Q: What is the target?

A: It is a nicotinamidase-related amidase from Micrococcaceae.

Q: Here is its sequence: MADQQQPTPTDHQQPVSGSGAHPDKGTGIAVVFIDLQKGFFEDPALQDNRELMVLESNRLAAMARAGGHEIVVVSTVHDRRRSTWTLKMLEDDQGFNFAGTEQASLLDGLELDAAVHVEKTRDSAFHGTSLAQRLRTMGVQRLVLAGVTAESCVSATGRDAFSHDFDVVYAREAIASSDSERGWRVVDESCESYRQTVLDRPDLERLLGTGQD

And here is the starting design, a 92-residue minibinder: MLEELRRRIRALMDEMAELAREQPGGWGGAAAYHFRRRFPLRADLDLAELRRHLEYFRAYFEGRRADPESPYSPEYLDARLAEVEDALALAR

Here is the predicted structure of the unmutated complex.
Amino acid sequence: MADQQQPTPTDHQQPVSGSGAHPDKGTGIAVVFIDLQKGFFEDPALQDNRELMVLESNRLAAMARAGGHEIVVVSTVHDRRRSTWTLKMLEDDQGFNFAGTEQASLLDGLELDAAVHVEKTRDSAFHGTSLAQRLRTMGVQRLVLAGVTAESCVSATGRDAFSHDFDVVYAREAIASSDSERGWRVVDESCESYRQTVLDRPDLERLLGTGQD
Amino acid sequence: MLEELRRRIRALMDEMAELAREQPGGWGGAAAYHFRRRFPLRADLDLAELRRHLEYFRAYFEGRRADPESPYSPEYLDARLAEVEDALALAR
Repeated sequence: MADQQQPTPTDHQQPVSGSGAHPDKGTGIAVVFIDLQKGFFEDPALQDNRELMVLESNRLAAMARAGGHEIVVVSTVHDRRRSTWTLKMLEDDQGFNFAGTEQASLLDGLELDAAVHVEKTRDSAFHGTSLAQRLRTMGVQRLVLAGVTAESCVSATGRDAFSHDFDVVYAREAIASSDSERGWRVVDESCESYRQTVLDRPDLERLLGTGQD
Repeated sequence: MLEELRRRIRALMDEMAELAREQPGGWGGAAAYHFRRRFPLRADLDLAELRRHLEYFRAYFEGRRADPESPYSPEYLDARLAEVEDALALAR
């Protein structure tokens, strides 16, 4: 940090770091928490994971803060007037996670301390949102994805991230699935296709640089 | 028997949709969304699939009964659980 930024602006001739962002802008990593909302945890398949997901998400966020990485929170939020509804929601005449409701709010006990909040209406956090632009402005090249579910919003976001030229890591302990075997098979297929990685806590600690050398 | 189980599951889904329209915050709507996502209603569902639908409803109503933030009355939840248990007994 200091060595890279100690020189005056006249020392700005440093080679491009390969991020395409400002040389002195962050670490190039954002941790992205997806859909940690009360409405999603009404699903019995996720309900028992609620407390563990809060614990593991807080741990990951603490690693991100300690390493100086960006933290982004993504929430699914729909308009009661149906303007955001998917084809299936319209067909079923059933929405959820409406703006301003308790159902759309984050789980109690989360301490993510995110500087960036993004609302979405589709599985991918990139679809119809400002996420790609904001990540690029922050100099991000790599995403650490967390949240729910492995088989839907998390994997969809990871696949779109590839199309937006982001490297992707999936934070194993901070991702939940409604069907663990199937959910992780979906993620594994993306990892094979796009050279993305699933990391456990020890490897995440190394990646995020939380005091390890 | 399969037709009767389908009818009961559809009735539970219709009940949830009605309450979701009436409840502030759309409670029940997320369950209906998750249910359809995991168990698409098709005419060719076999007994095992129909049982999984009913087990999902049982888990949902039990979860709501244990949830202090739930907007549903205990009387309502007990009635729904009884309906689900009756249907599960039929599916045995």

Where do they meet?

A: At a site made of helices and loops. Binder helix 2 lies against target G39, F40 and F96, flanked by acidic E42, D43 and D92, while helix 3 reaches target P44 and Q47. All structures and outcomes here come from a prediction model, not from experiments.

Q: How does the mutant Y56K/G63L fare?

A: It ranks worse than the start. In helix 3, Y56 hydrogen-bonds to target D43 and rests on P44, whereas lysine finds no lasting partner. L63 gains packing against target Q47, but binder A59 loses P44. Losing the ring may outweigh the new contacts, though the substitutions are not tested separately.

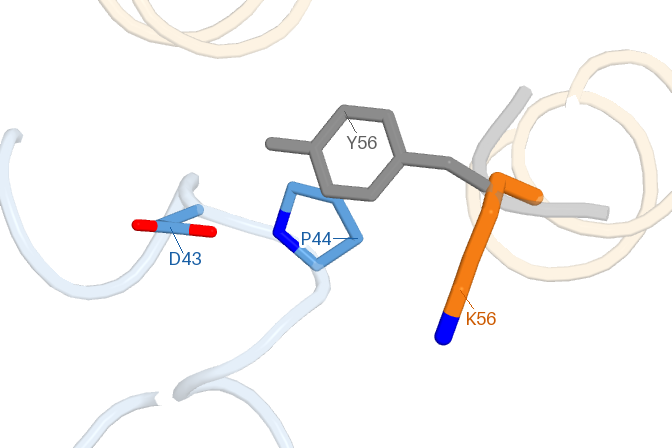
Y56K beside target D43 and P44, with the old side chain gray, the new one orange and target residues blue. These views use one predicted model apiece and draw its polar contacts as dashes; the text counts only contacts that most of the models share.

Q: What about W27T/Y33L/E69K?

A: Predicted affinity is far lower. Binder loop residue W27 originally leans on target E42, and Y33 in helix 2 on F96. E69K might be expected to relieve repulsion from target D108, but the model cannot place this mutant reliably, perhaps because two aromatic rings are gone.

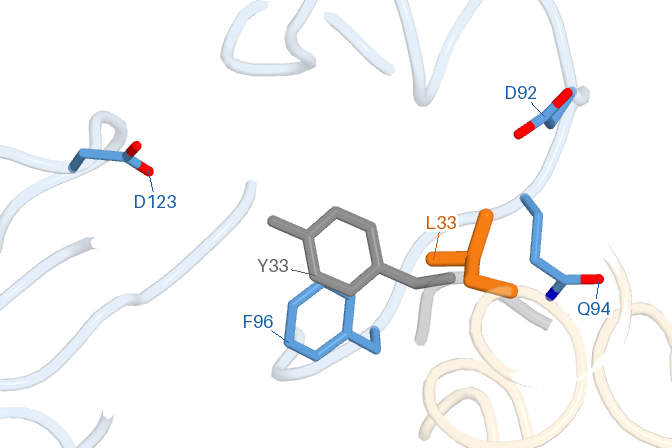
Y33L with target D92, Q94, F96 and D123.

Q: And G29Y/Y33I/H34N, all in helix 2?

A: It is less likely to bind, by the model. In the start, G29 grazes target Q94, G95 and F96, Y33 meets F96, and H34 hydrogen-bonds to the G39 backbone while touching F40 and D43. The mutant's placement is uncertain, so crowding and lost packing are only possible explanations.

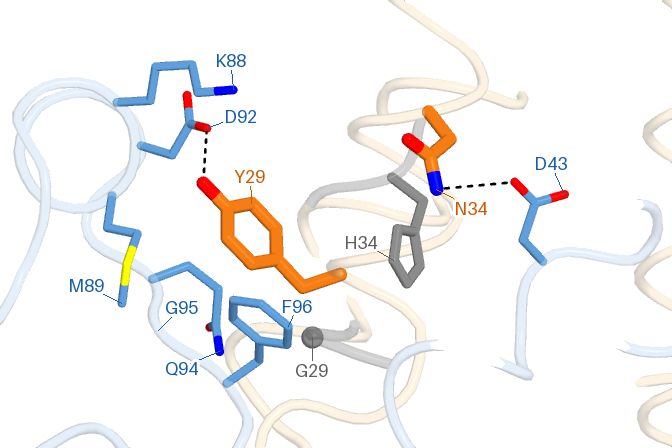
G29Y and H34N with target residues including D43, Q94, G95 and F96.

Q: What does A30Q/Y60R do?

A: It ranks far worse, with no dependable binding geometry. Binder A30 nestles against target G39, E42 and F96, whereas Y60 in helix 3 only brushes E42 and P44. Glutamine may be too long for the space alanine's methyl group fills.

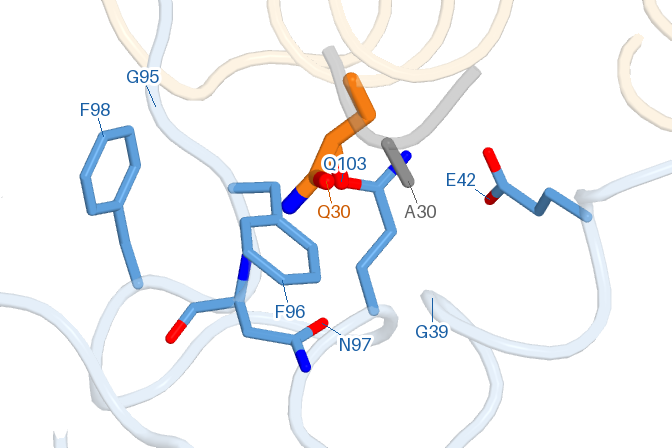
A30Q amid target residues including G39, E42, F96 and Q103.

Q: How about A30H/H34Y?

A: Predicted affinity is much lower. Both original residues touch target G39 from successive turns of helix 2. Enlarging them together could push the helix away, though the predicted complex is too uncertain to show this.

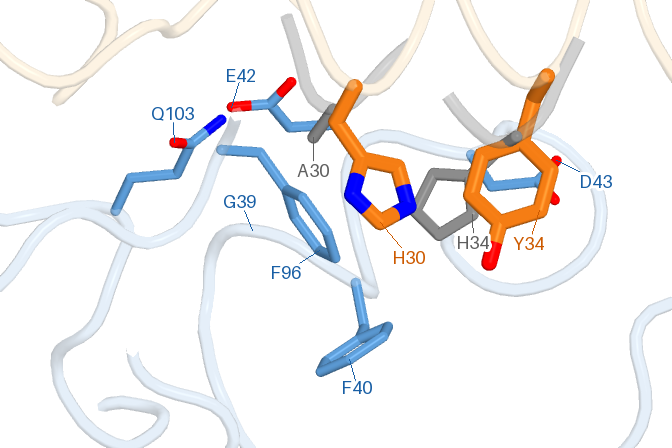
A30H and H34Y near target G39, F40, D43 and F96.

Q: What happens with Y60H/G63Y/E69D?

A: It ranks about the same, so the start remains the best design so far. H60 skims target E42 and P44 as tyrosine did, Y63 settles against Q47, and D69 no longer sits close to D108. Binder R64 also gains a salt bridge to target E42. Extra contacts here evidently need not improve the prediction.

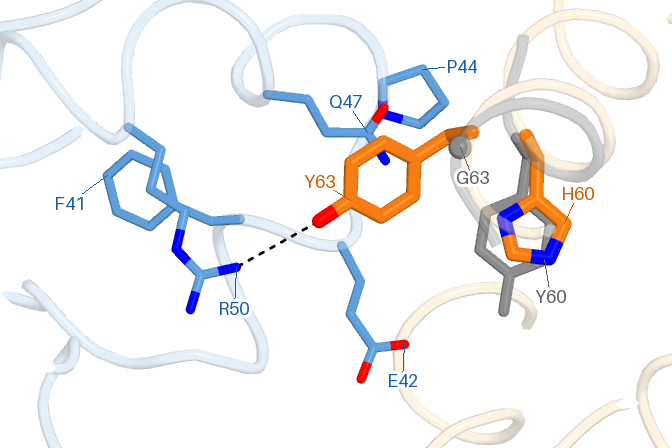
Y60H and G63Y with target F41, E42, P44, Q47 and R50.

Q: And A30E/R64A?

A: The model finds it far less likely to bind and gives it no reliable position. Alanine cannot keep the hydrogen bond from R64, in helix 3, to target Q47. Glutamate at 30 would bring bulk and negative charge beside target E42. Either could hurt.

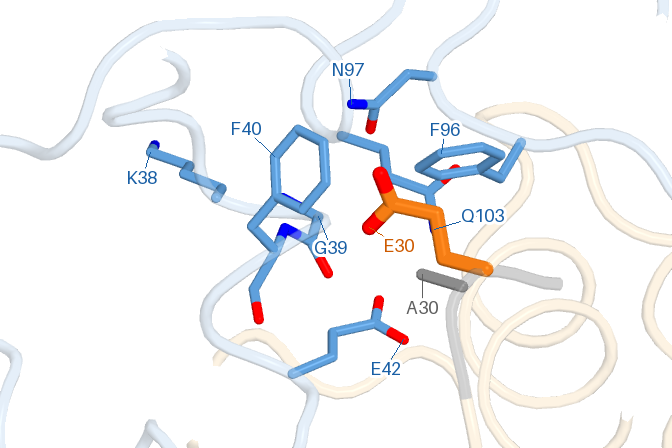
A30E laid onto the earlier design's pose, near target G39, F40, E42 and F96.

Q: What comes of E18R/H34F?

A: Predicted affinity is higher, making this the best design so far, and both substitutions carry forward. Position 18, in helix 1, has no stable target contact before or after. F34 gives up histidine's contacts with target G39 and D43 but stays against F40. A nonpolar ring plausibly suits that phenylalanine better, although R18 could also help by making the binder less negative toward an acidic site.

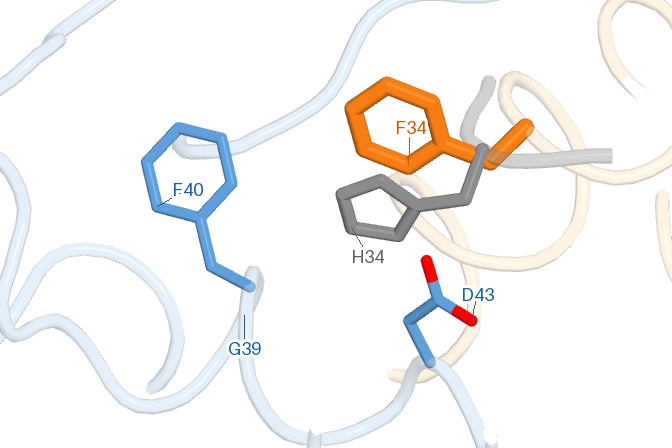
H34F with target G39, F40 and D43.

Q: On that background, what does Q23Y/Y33V do?

A: It ranks far worse. Binder loop residue Q23 lightly touches target R80, and tyrosine there holds no contact. Y33 spans target M89 and F96 in the best design so far, while valine meets Q94 and F96. A short, branched side chain may lack the reach needed, and it is also less suited to a helix.

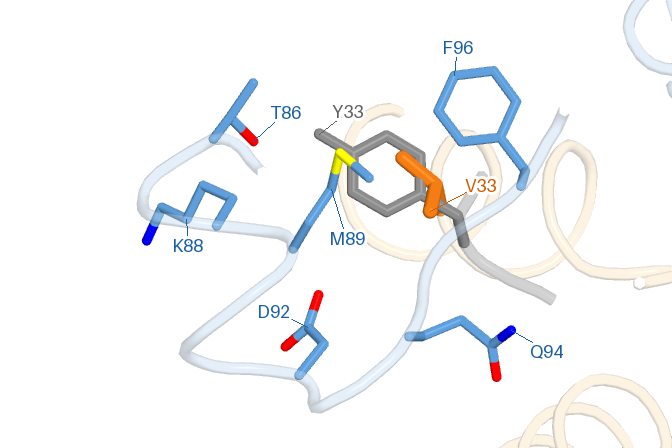
Y33V with target residues including M89, Q94 and F96.

Q: What about W27T/R36Y?

A: Predicted affinity is far lower. W27 lies against target E42 and Q103, but threonine scarcely reaches Q103, and neighbouring binder G28 loses its backbone hydrogen bond to E42. In helix 2, Y36 drops arginine's contact with target D92. Both loop packing and charge matching probably suffer.

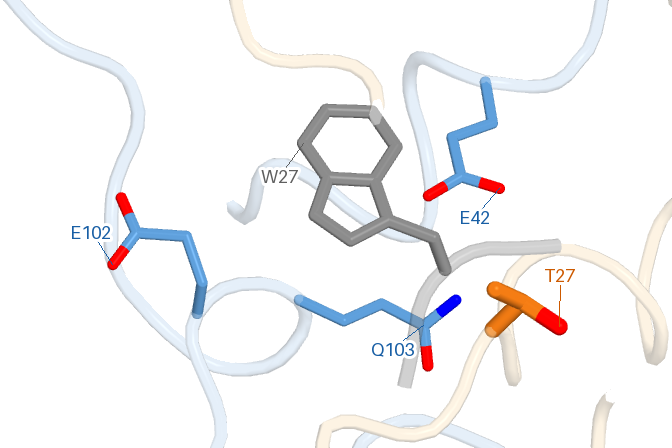
W27T beside target E42, E102 and Q103.

Q: How does A17P/A30Y compare?

A: It ranks worse. Y30 keeps alanine's contacts with target G39 and F96 and adds F40, but binder F34 loses F40, suggesting that the rings compete for space. Position 17 only grazes target Q94 either way, though proline could strain helix 1.

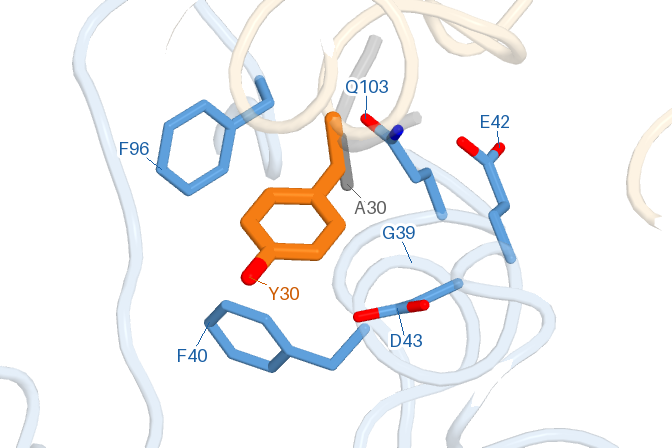
A30Y among target residues including G39, F40 and F96.

Q: And Y33E/R38L?

A: Binding is far less likely, by the model, which settles on no convincing arrangement. The mutant removes the ring lying on target M89 and F96, along with the helix 2 arginine that forms a salt bridge with D43 and a hydrogen bond with S178. A more negative helix probably suits this acidic surface poorly.

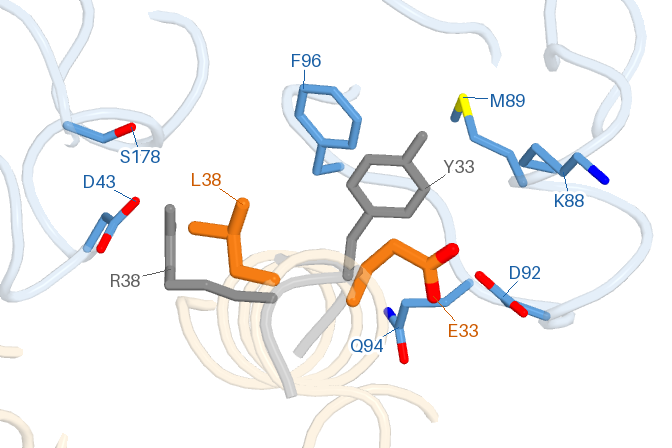
R38L and Y33E laid onto the earlier design's pose, near target D43, M89, F96 and S178.

Q: What is the result for A30I/Y56F?

A: Predicted affinity is lower. I30 adds target F40 and Q103 to alanine's contacts, but binder G28 loses its bond to E42 and Y33 leaves M89, as though the bulk shifts the helix. F56 still rests on target P44 but lacks the hydroxyl that bonded to D43, which may also contribute.

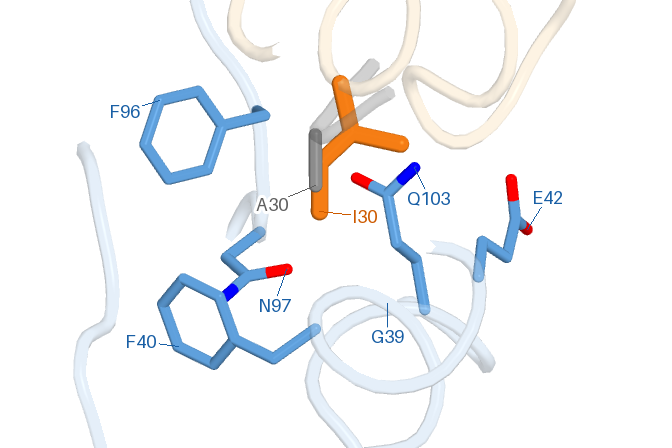
A30I with target residues including G39, F40, F96 and Q103.

Q: What about A11G/F39H/L45S?

A: It ranks better and becomes the best design so far, with all three substitutions kept. Binder position 11 is in helix 1, and 39 and 45 are in a loop. None holds a target contact before or after. Elsewhere, binder R21 gains a salt bridge to target D93, Q23 gains a backbone hydrogen bond to R80, A30 trades G39 for F40, and A32 leaves Q94. The binder may sit differently, but the contacts do not reveal why.

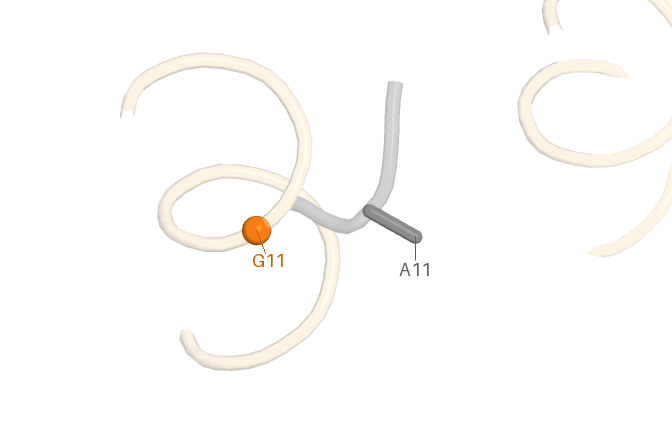
A11G, with no target residue close enough to be drawn.

Q: From there, how does A31L/R36H/R38W do?

A: It ranks far worse and cannot be placed with confidence. Beforehand, binder A31 sits against target D43, R36 pairs with D92 and hydrogen-bonds to Q94, and R38 engages D43 and S178. Removing these salt bridges from helix 2 while adding greasy bulk near an aspartate is a plausible cause.

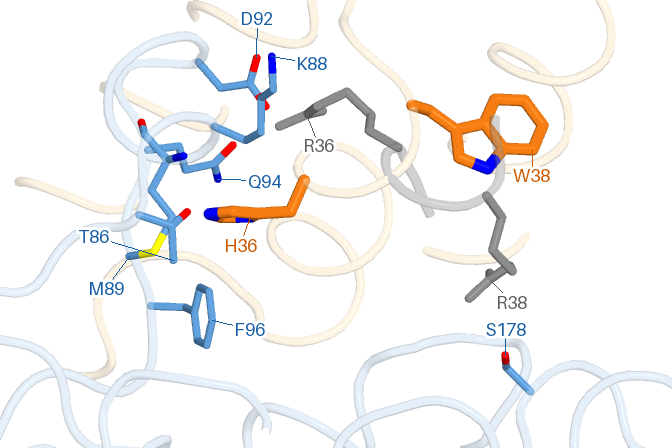
R36H and R38W laid onto the earlier design's pose, near target D92, Q94 and S178.

Q: Which design is best overall?

A: The one carrying A11G/E18R/H34F/F39H/L45S. It ranks far better than the start, and its interface is predicted with confidence.

Its sequence is: MLEELRRRIRGLMDEMARLAREQPGGWGGAAAYFFRRRHPLRADSDLAELRRHLEYFRAYFEGRRADPESPYSPEYLDARLAEVEDALALAR

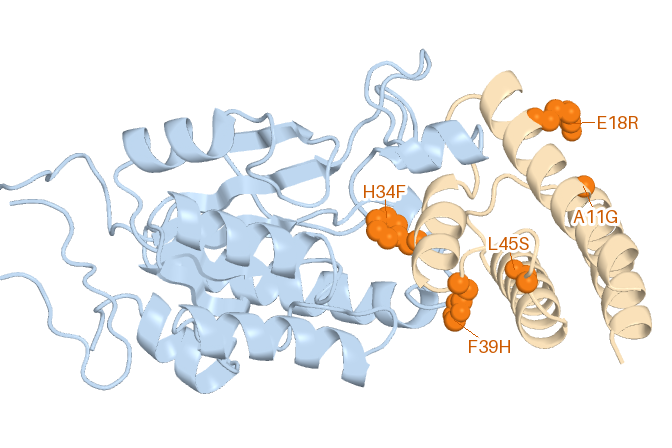
The final complex, with the target pale blue, the binder pale orange and side chains that differ from the start as orange spheres.

Q: So what does this target want from a binder?

A: The predictions favor a helix 2 with small A30 against target F40 and F96, nonpolar aromatic F34 on F40, and Y33 stretching across K88, M89 and F96 while hydrogen-bonding to T86. Around that core they favor positive charge: binder R21, R36, R37 and R38 pair with target D93, D92, D123 and D43, respectively. In the binder's loop, bulky W27 meets target Q103 and the G28 backbone bonds to E42. From helix 3, Y56, A59 and Y60 cover target P44, and R64 reaches Q47.

Because the substitutions come in groups, these preferences are inferences. Still, the predictions argue against enlarging binder position 30, removing the rings at 27 and 33, or replacing the arginines at 36 and 38. They favor keeping that core seated over simply adding contacts.